# Side-chain recognition in a minibinder for a THUMP domain-containing protein

The target is a THUMP domain-containing protein from Desulfuromonadales.

Target sequence: MWKFNVLVTMAHKGRYGHLLGELAHYGEFHKTGFHGVALGQVDDVELFCEAICQKRSEQCIAFQDVSRVVPLERVFTFEVDDFLAKLCMALRPWIARLAECRFHVRLERRGLKGQIISPDIEQALDAYILDELIDLGHSATIDFDDPDAVIAIETIGDRCGVGLITRALNDRFDFVRVD

Starting binder sequence: NEELNEPLAPGRPPARLGANAYRRLGEERTIAMLRSLLRFARREGVRVRLEIDKAARVNRIQRA

Predicted complex (target, then binder):
């Protein structure tokens, strides 16, 4: 199975092919069949993000087209009927890190329209995380305005990637964010 | 997928759905989520049981 650890989105007016050519210097990047979305495998996601910052400070036009970079620490394939369960299992190692935090879940669904309903999945995962925290003796708050962490979930057809975007990471790189 | 099976290891409950699930999802969706988690655990070959604590309104899927 093809592995990836980063998703890159591009502005509506971006030059997709040109940006992909520049990204190839930093890792293996592939088109996804969804407009303006590329999947990549880089050696170090934070070093990759630093390179983007440097290129944008040098006013490289291609890198001005980068809209979002999403780190994907866990990746898996899924079917509609096991998607939620696989998500729950993928998130379990991070749940303790959400103790006493303000957080939310963001699912960016690409494909399977009508079969995967993003708000329903997000609400189910919120409930799952909060209930799991109770087992650990903790609580947390769902917050969309000023979160300490965001659980980013990105699908491309039947493939899913999950990453954790902390406040510290977003403070360092303003393009590491959910939509 | 090896990482996705680790939470089903002995001594760690595969899932808990309690007061937050009932409040945010309601009964119907909570039960649907429990069914999905049970189906997944059984497909992975993990023998599990459903525990119900009516006083706390908590449901757990445990490795048997």

Nothing here is measured: all structures and effects on binding are a model's predictions.

## Glycine 18 to histidine, leucine 37 to methionine

The binder's Gly18, in a loop, hydrogen-bonds through its backbone to target Asp131, while Leu37, in helix 3, rests on target Ala85 and Cys88. The predicted effect of the two mutations on binding is unfavorable. The variant cannot be placed reliably on the target. A side chain at position 18 may crowd the approach to Asp131, though either mutation could be responsible. The starting design remains the running best.

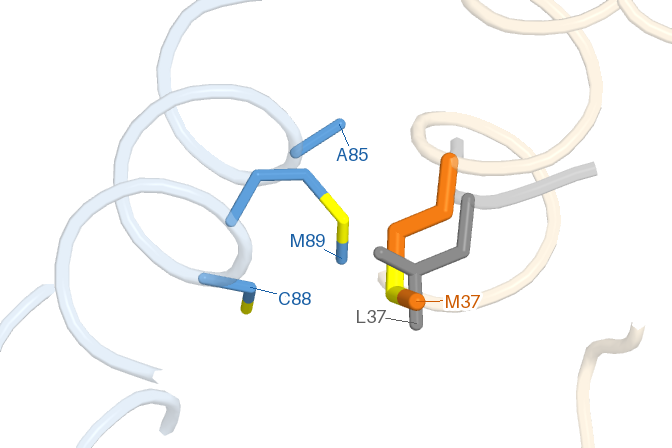
Leucine 37 to methionine, laid onto the earlier pose, with the old side chain gray, the new one orange, and target Ala85, Cys88 and Met89 blue. Each close-up shows one of several predicted models, with close polar atoms joined by dashes; the text goes by what most predictions agree on, which may be fewer bonds.

## Asparagine 20 to phenylalanine

Asn20, in the binder's helix 2, lies against target Leu130 and Asp131 and hydrogen-bonds to the aspartate through both backbone and side chain. The phenylalanine variant is expected to bind worse and is set aside. Its position is uncertain, but a phenyl ring cannot reproduce the amide's hydrogen bond and may be too bulky here.

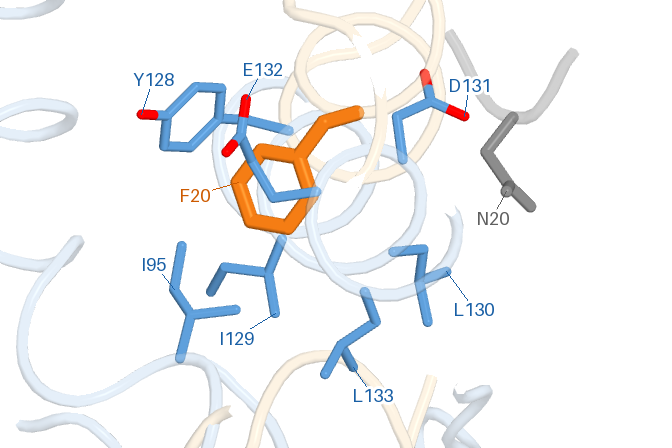
Asparagine 20 to phenylalanine, superimposed on the earlier pose near target Leu130, Asp131 and Glu132.

## Leucine 8 to phenylalanine, alanine 15 to leucine

The binder's Leu8, in helix 1, touches target Met89; Ala15, in strand 1, only grazes target Arg92, Tyr128 and Glu132. The mutations leave a much stronger predicted binder, which becomes the running best.

Phe8 keeps the Met89 contact, and Leu15 reaches Met89, Arg92 and Tyr128. Elsewhere, binder Glu3 gains a salt bridge to target Lys3 and the Pro7 backbone bonds to target Arg92, while Arg29 loses its salt bridge to target Asp120. The larger side chains plausibly fill space around Met89 and Arg92, though their contributions cannot be separated.

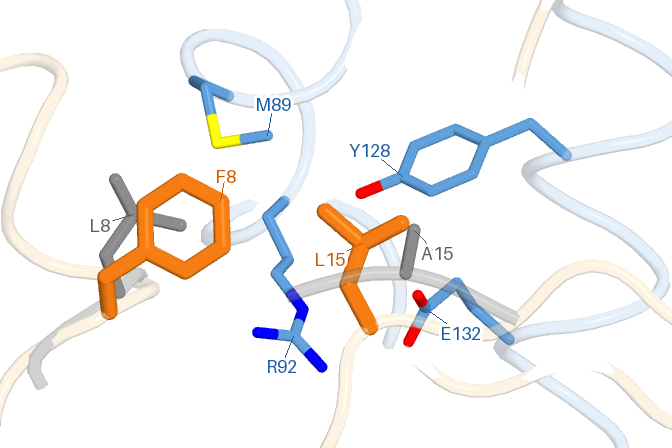
Alanine 15 to leucine and leucine 8 to phenylalanine, with target Met89, Arg92, Tyr128 and Glu132.

## Proline 7 to leucine, glycine 18 to serine

Pro7, in the binder's helix 1, sits against target Met89 and Arg92, and Gly18 supplies its backbone bond to target Asp131. The computed verdict is strongly unfavorable, and neither mutation is kept. No dependable complex emerges. This is another setback involving Gly18, which suggests that the loop needs glycine's small size or flexibility, although Leu7 may share the blame.

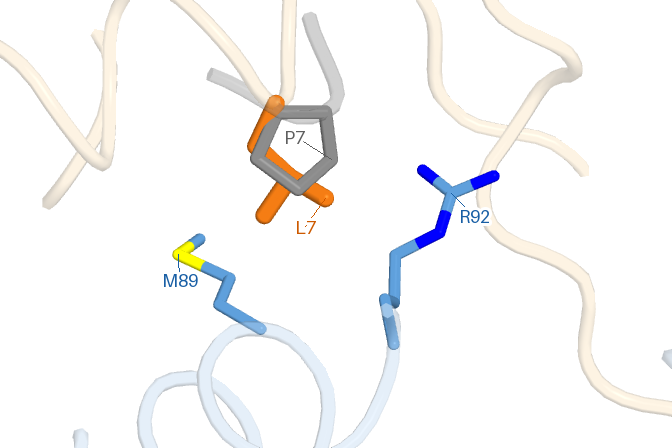
Proline 7 to leucine, beside target Met89 and Arg92.

## Asparagine 1 to methionine, leucine 4 to glutamate, glycine 18 to alanine

The binder's Asn1 merely brushes the target, whereas Leu4, in helix 1, nestles among target Phe76, Lys86, Met89 and Ala90. Gly18 bonds to target Asp131. This variant is predicted to bind far worse and is dropped. Its binding geometry is unresolved. A carboxylate on a largely nonpolar patch is a likely cost, and losing the glycine may be another.

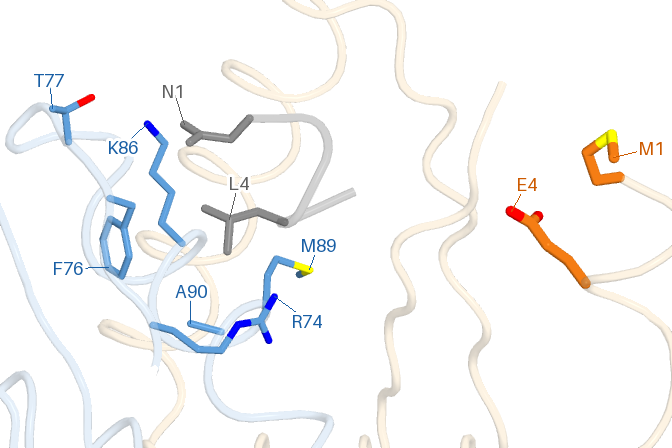
Leucine 4 to glutamate and asparagine 1 to methionine, laid onto the earlier pose by target Phe76, Lys86, Met89 and Ala90.

## Proline 7 to methionine

Here the binder's Pro7, which contacts target Met89 and Arg92, changes alone. The mutation leaves a weaker binder in the model, so the running best stands. Met7 preserves proline's contacts and adds target Cys88, but binder Glu3 loses its links to target Lys3 and Arg74, and Leu4 leaves target Phe76. The local gain may come at the price of shifting the start of helix 1.

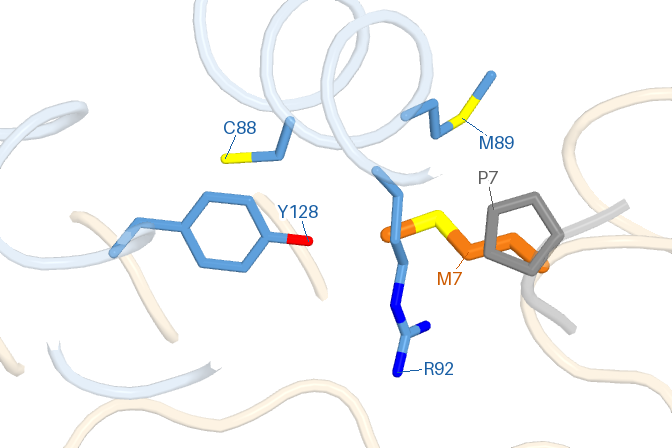
Proline 7 to methionine, with target Cys88, Met89, Arg92 and Tyr128.

## Glutamate 3 to arginine, leucine 25 to phenylalanine

The binder's Glu3 pairs with target Lys3 and makes a backbone hydrogen bond to target Arg74. Leu25, in helix 2, covers target Gln123, Ala124 and Ala127. The prediction is strongly unfavorable, and both mutations are discarded. Without a trustworthy structure, two explanations remain open: Arg3 brings positive charge toward basic residues, and Phe25 may fit poorly against the target helix.

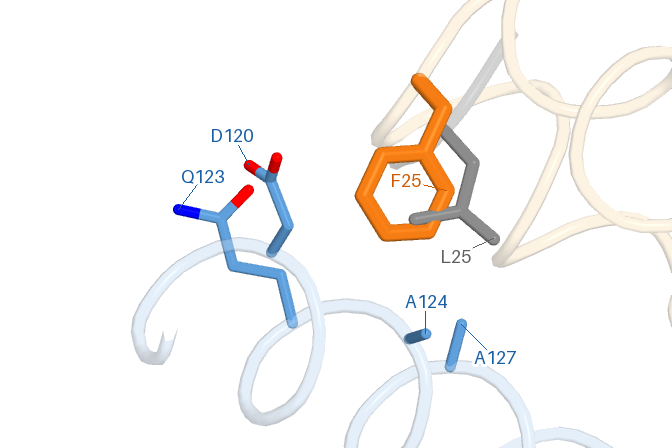
Leucine 25 to phenylalanine, facing target Asp120, Gln123, Ala124 and Ala127.

## Proline 7 to methionine, leucine 34 to alanine

The binder's Pro7 lies on target Met89 and Arg92, while Leu34, in helix 3, has no lasting contact with the target. The double variant is expected to bind better, and both mutations enter the running best.

Met7 touches Met89 and Arg92, and Ala34 stays off the interface. Because Met7 alone is unfavorable, the difference points to Ala34, at least in this pairing. The contacts do not explain the gain; a smaller residue might let the binder's own fold settle differently.

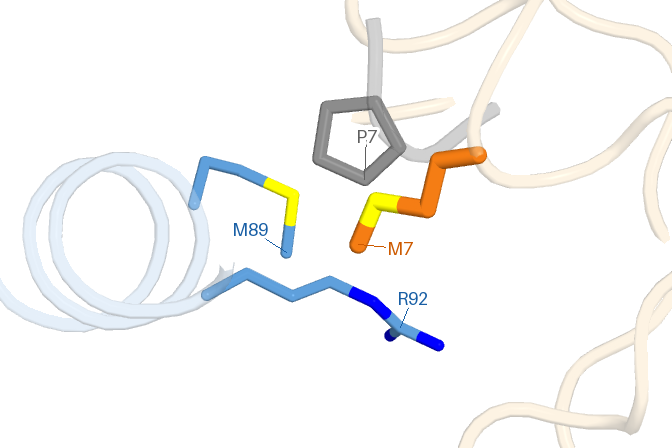
Proline 7 to methionine, against target Met89 and Arg92.

## Leucine 25 to histidine

The binder's Leu25 meets target Gln123, Ala124 and Ala127. Histidine leaves a far weaker predicted binder and is not retained. The model finds no convincing arrangement for the pair. This single mutation shows that position 25 is sensitive: the surface formed by two alanines probably suits an aliphatic side chain better than a rigid, polar ring.

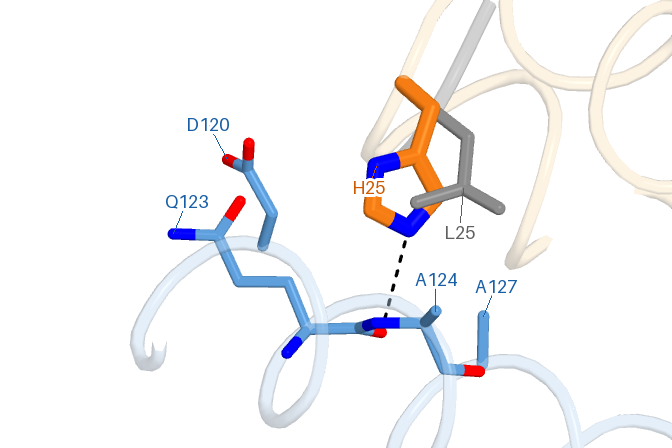
Leucine 25 to histidine, with target Asp120, Gln123, Ala124 and Ala127.

## Leucine 15 to asparagine, alanine 19 to threonine

In the running best, Leu15 touches target Tyr128, and Ala19, at the start of helix 2, bonds through its backbone to target Asp131. The computed effect on binding is about neutral, and the running best is unchanged. Asn15 exchanges the Tyr128 contact for a hydrogen bond to target Arg92, while Thr19 keeps the backbone bond. A polar interaction can apparently compensate for lost packing at position 15.

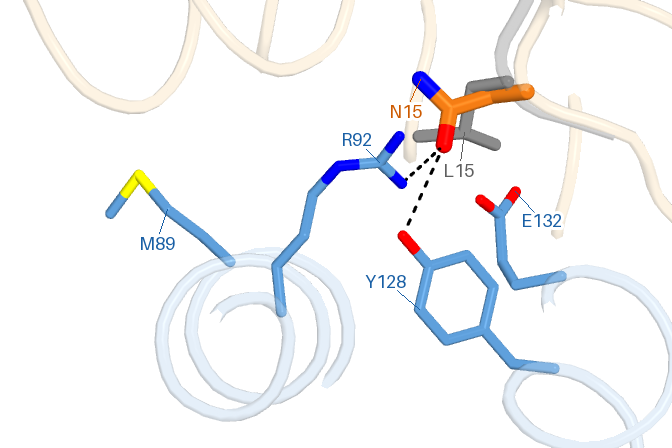
Leucine 15 to asparagine, among target Met89, Arg92, Tyr128 and Glu132.

## Glycine 18 to proline, alanine 19 to isoleucine

Both binder residues offer backbone hydrogen bonds to target Asp131. The variant is predicted to bind far worse and is rejected. It has no well-defined bound position. Proline lacks an amide hydrogen and restricts the backbone, so it probably disrupts this turn into helix 2; branched Ile19 may add strain.

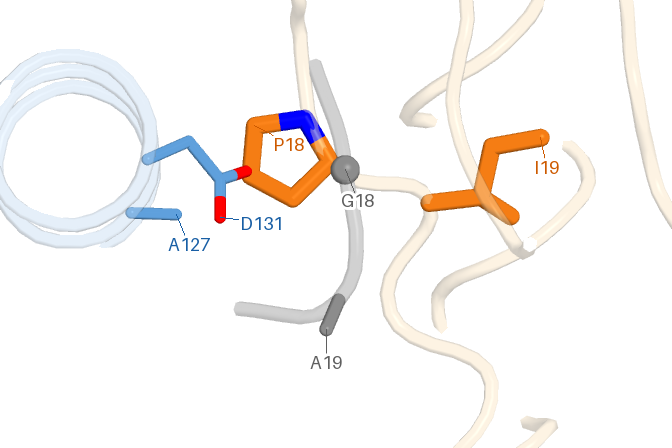
Glycine 18 to proline and alanine 19 to isoleucine, overlaid on the earlier pose with target Ala127 and Asp131.

## Serine 36 to leucine

Ser36, in the binder's helix 3, scarcely reaches target Asp81 and Ala85. Leucine makes for a stronger modelled binder and is carried forward. Leu36 settles against Ala85, with no other contacts changing. It likely extends the nonpolar face formed by binder Met33, Leu37 and Phe40, and leucine also favors a helix more than serine does.

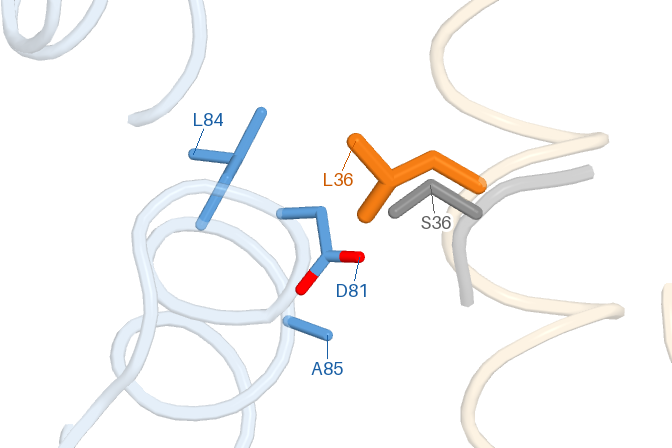
Serine 36 to leucine, beside target Asp81, Leu84 and Ala85.

## Leucine 25 to tyrosine, phenylalanine 40 to leucine

The binder's Leu25 rests on target Gln123, Ala124 and Ala127, and Phe40, in helix 3, spans target Asp82, Ala85, Lys86 and Met89. The predicted effect is strongly unfavorable, so both original residues stay. The complex cannot be modelled with confidence. Another ring at position 25 probably fits badly, and Leu40 may cover less surface than phenylalanine.

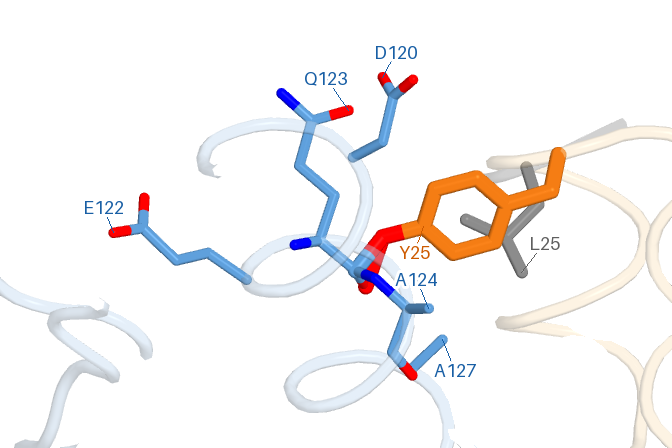
Leucine 25 to tyrosine, near target Gln123, Ala124 and Ala127.

## Arginine 12 to aspartate, leucine 17 to asparagine, methionine 33 to aspartate

The binder's loop residue Arg12 sits near the like charge of target Arg92. Leu17, in strand 1, contacts target Tyr128, and Met33 contacts target Leu84 and Ala124. This variant is expected to bind far worse and is not pursued. No reliable placement is found. Making two hydrophobic contacts polar, especially by burying a charge at position 33, plausibly outweighs any relief of repulsion at position 12.

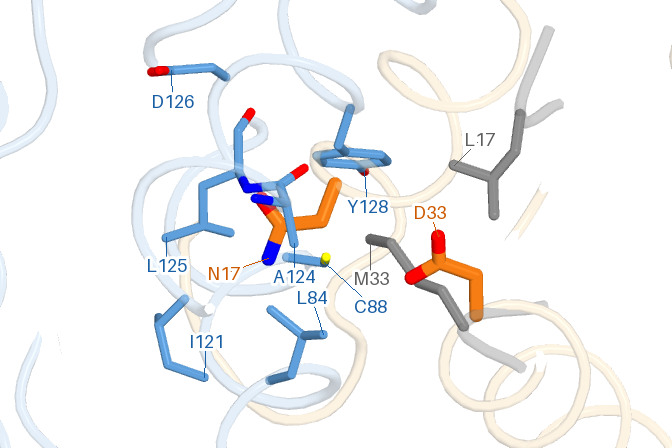
Methionine 33 to aspartate and leucine 17 to asparagine, laid onto the earlier pose with target Leu84, Ala124 and Tyr128.

## Leucine 15 to glutamate, asparagine 20 to isoleucine, phenylalanine 40 to alanine

Binder Leu15 touches target Tyr128, Asn20 bonds to target Asp131, and Phe40 lies along the target helix from Asp82 to Met89. The model's call is strongly unfavorable, and the running best holds. The new contacts are unknown. Losing both an amide's hydrogen bond and a broad aromatic contact could explain the result, as could placing Glu15 near target Glu132.

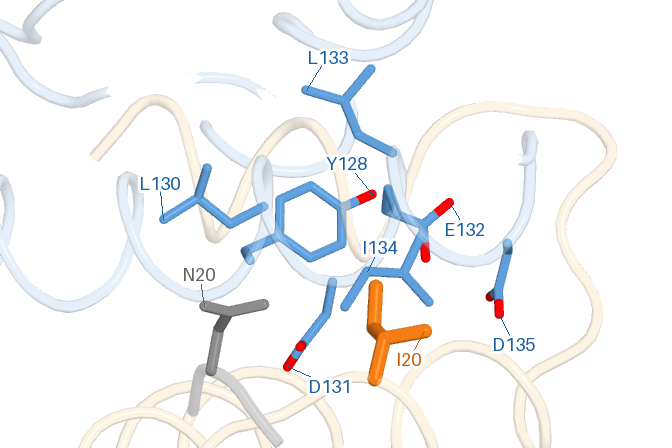
Asparagine 20 to isoleucine, superimposed on the earlier pose near target Leu130, Asp131 and Ile134.

## Methionine 7 to glutamine, leucine 25 to methionine, methionine 33 to phenylalanine

Binder Met7 contacts target Met89 and Arg92; Leu25 contacts target Gln123, Ala124 and Ala127; and Met33 contacts target Leu84 and Ala124. The variant is predicted to bind about equally well and does not replace the running best.

Gln7 hydrogen-bonds to the Met89 backbone and lies against target Arg92 and Pro93. Met25 gives up Ala127, while Phe33 adds target Cys88 and Tyr128. Gains and losses may cancel, but in this combination a flexible chain at 25 and a ring at 33 appear acceptable.

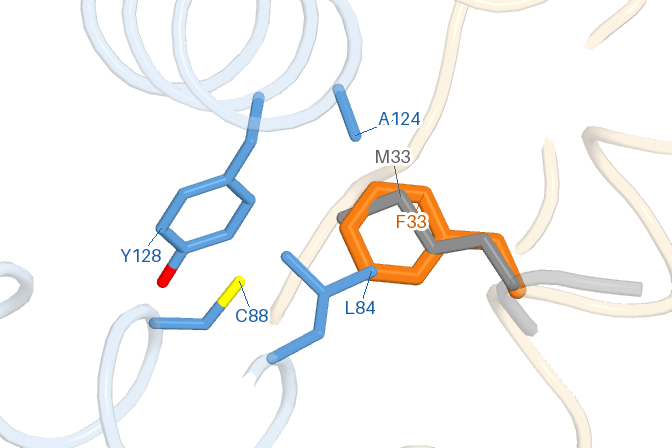
Methionine 33 to phenylalanine, among target Leu84, Cys88, Ala124 and Tyr128.

## Methionine 7 to aspartate, methionine 33 to leucine

The binder's Met7 leans on target Met89 and Arg92, and Met33 bridges target Leu84 and Ala124. The mutations leave a much weaker computed binder and are dropped. Its bound structure is uncertain. Aspartate may be too short and charged to lie where proline, methionine and glutamine can, and leucine may lack the reach or shape needed at position 33.

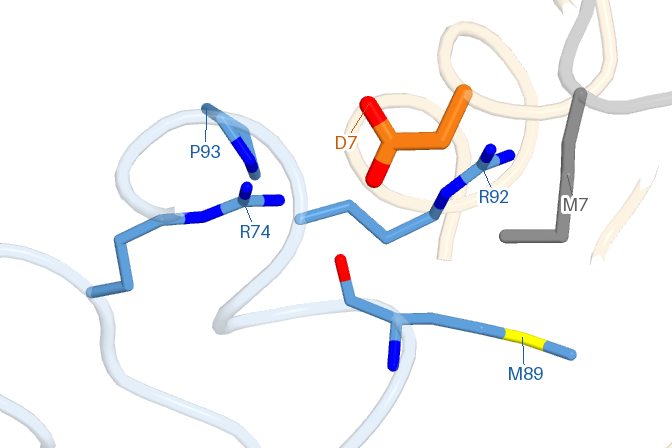
Methionine 7 to aspartate, with target Arg74, Met89, Arg92 and Pro93.

## Arginine 12 to histidine, arginine 16 to valine, arginine 29 to threonine

Binder Arg12 lies close to target Arg92. Arg16, in strand 1, forms a salt bridge with target Asp135, and Arg29, in helix 3, hydrogen-bonds to target Gln123 and the Asp120 backbone. The variant is expected to bind better and becomes the running best.

His12 and Thr29 make no persistent target contacts. Val16 still touches Asp135 and forms a backbone hydrogen bond to target Glu132, while binder Met7 and Phe8 gain contacts with target Pro93 and Met89, respectively. Less repulsion near Arg92 and valine's preference for strands may both help, but no mutation can be credited alone.

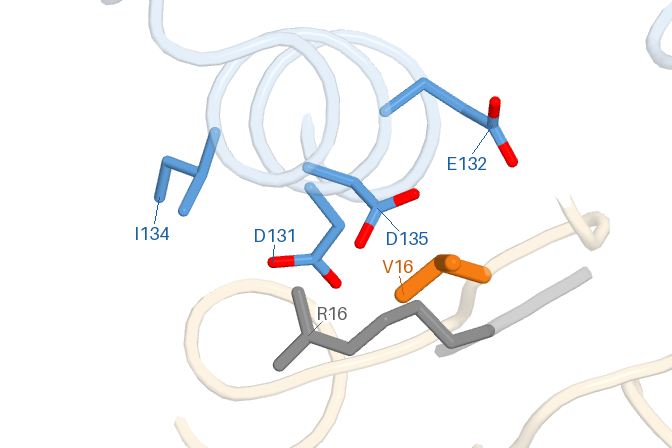
Arginine 16 to valine, beside target Asp131, Glu132, Ile134 and Asp135.

## The resulting design

The overall best design carries Met7, Phe8, His12, Leu15, Val16, Thr29, Ala34 and Leu36. It is predicted to bind far better than the starting design, with a confidently modelled interface.

Final binder sequence: NEELNEMFAPGHPPLVLGANAYRRLGEETTIAMARLLLRFARREGVRVRLEIDKAARVNRIQRA

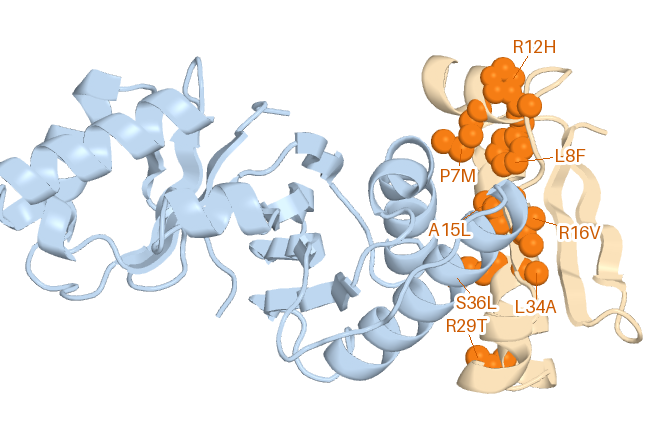
The final complex, with the target pale blue, the binder pale orange and side chains that differ from the start as orange spheres.

## What the target wants from a binder

The predictions favor a polar anchor on target Asp131, held by the backbone of binder residues 18 to 21 and the side chain of Asn20. Glycine at 18 and asparagine at 20 are best preserved. Every variant replacing either fares worse, although Gly18 is never changed alone.

Around this anchor, they favor nonpolar side chains. Binder Leu4, Met7, Phe8 and Leu15 gather around target Met89, and Leu15 and Leu17 meet target Tyr128. Met33, Leu36, Leu37 and Phe40 line the target helix bearing Leu84 and Ala85. Position 25 suits leucine against target Ala124 and Ala127. Within combined mutations, methionine is tolerated at 25, phenylalanine at 33, and neutral amides at 7 and 15.

The predictions argue against rings at position 25 and, less directly, against acidic residues at 4, 7, 15 or 33 and smaller side chains at 40. Salt bridges from binder Glu3 to target Arg74 and from binder Arg43 to target Asp82 are present in the final model, but the arginines at 12, 16 and 29 can be replaced together with a predicted gain in binding.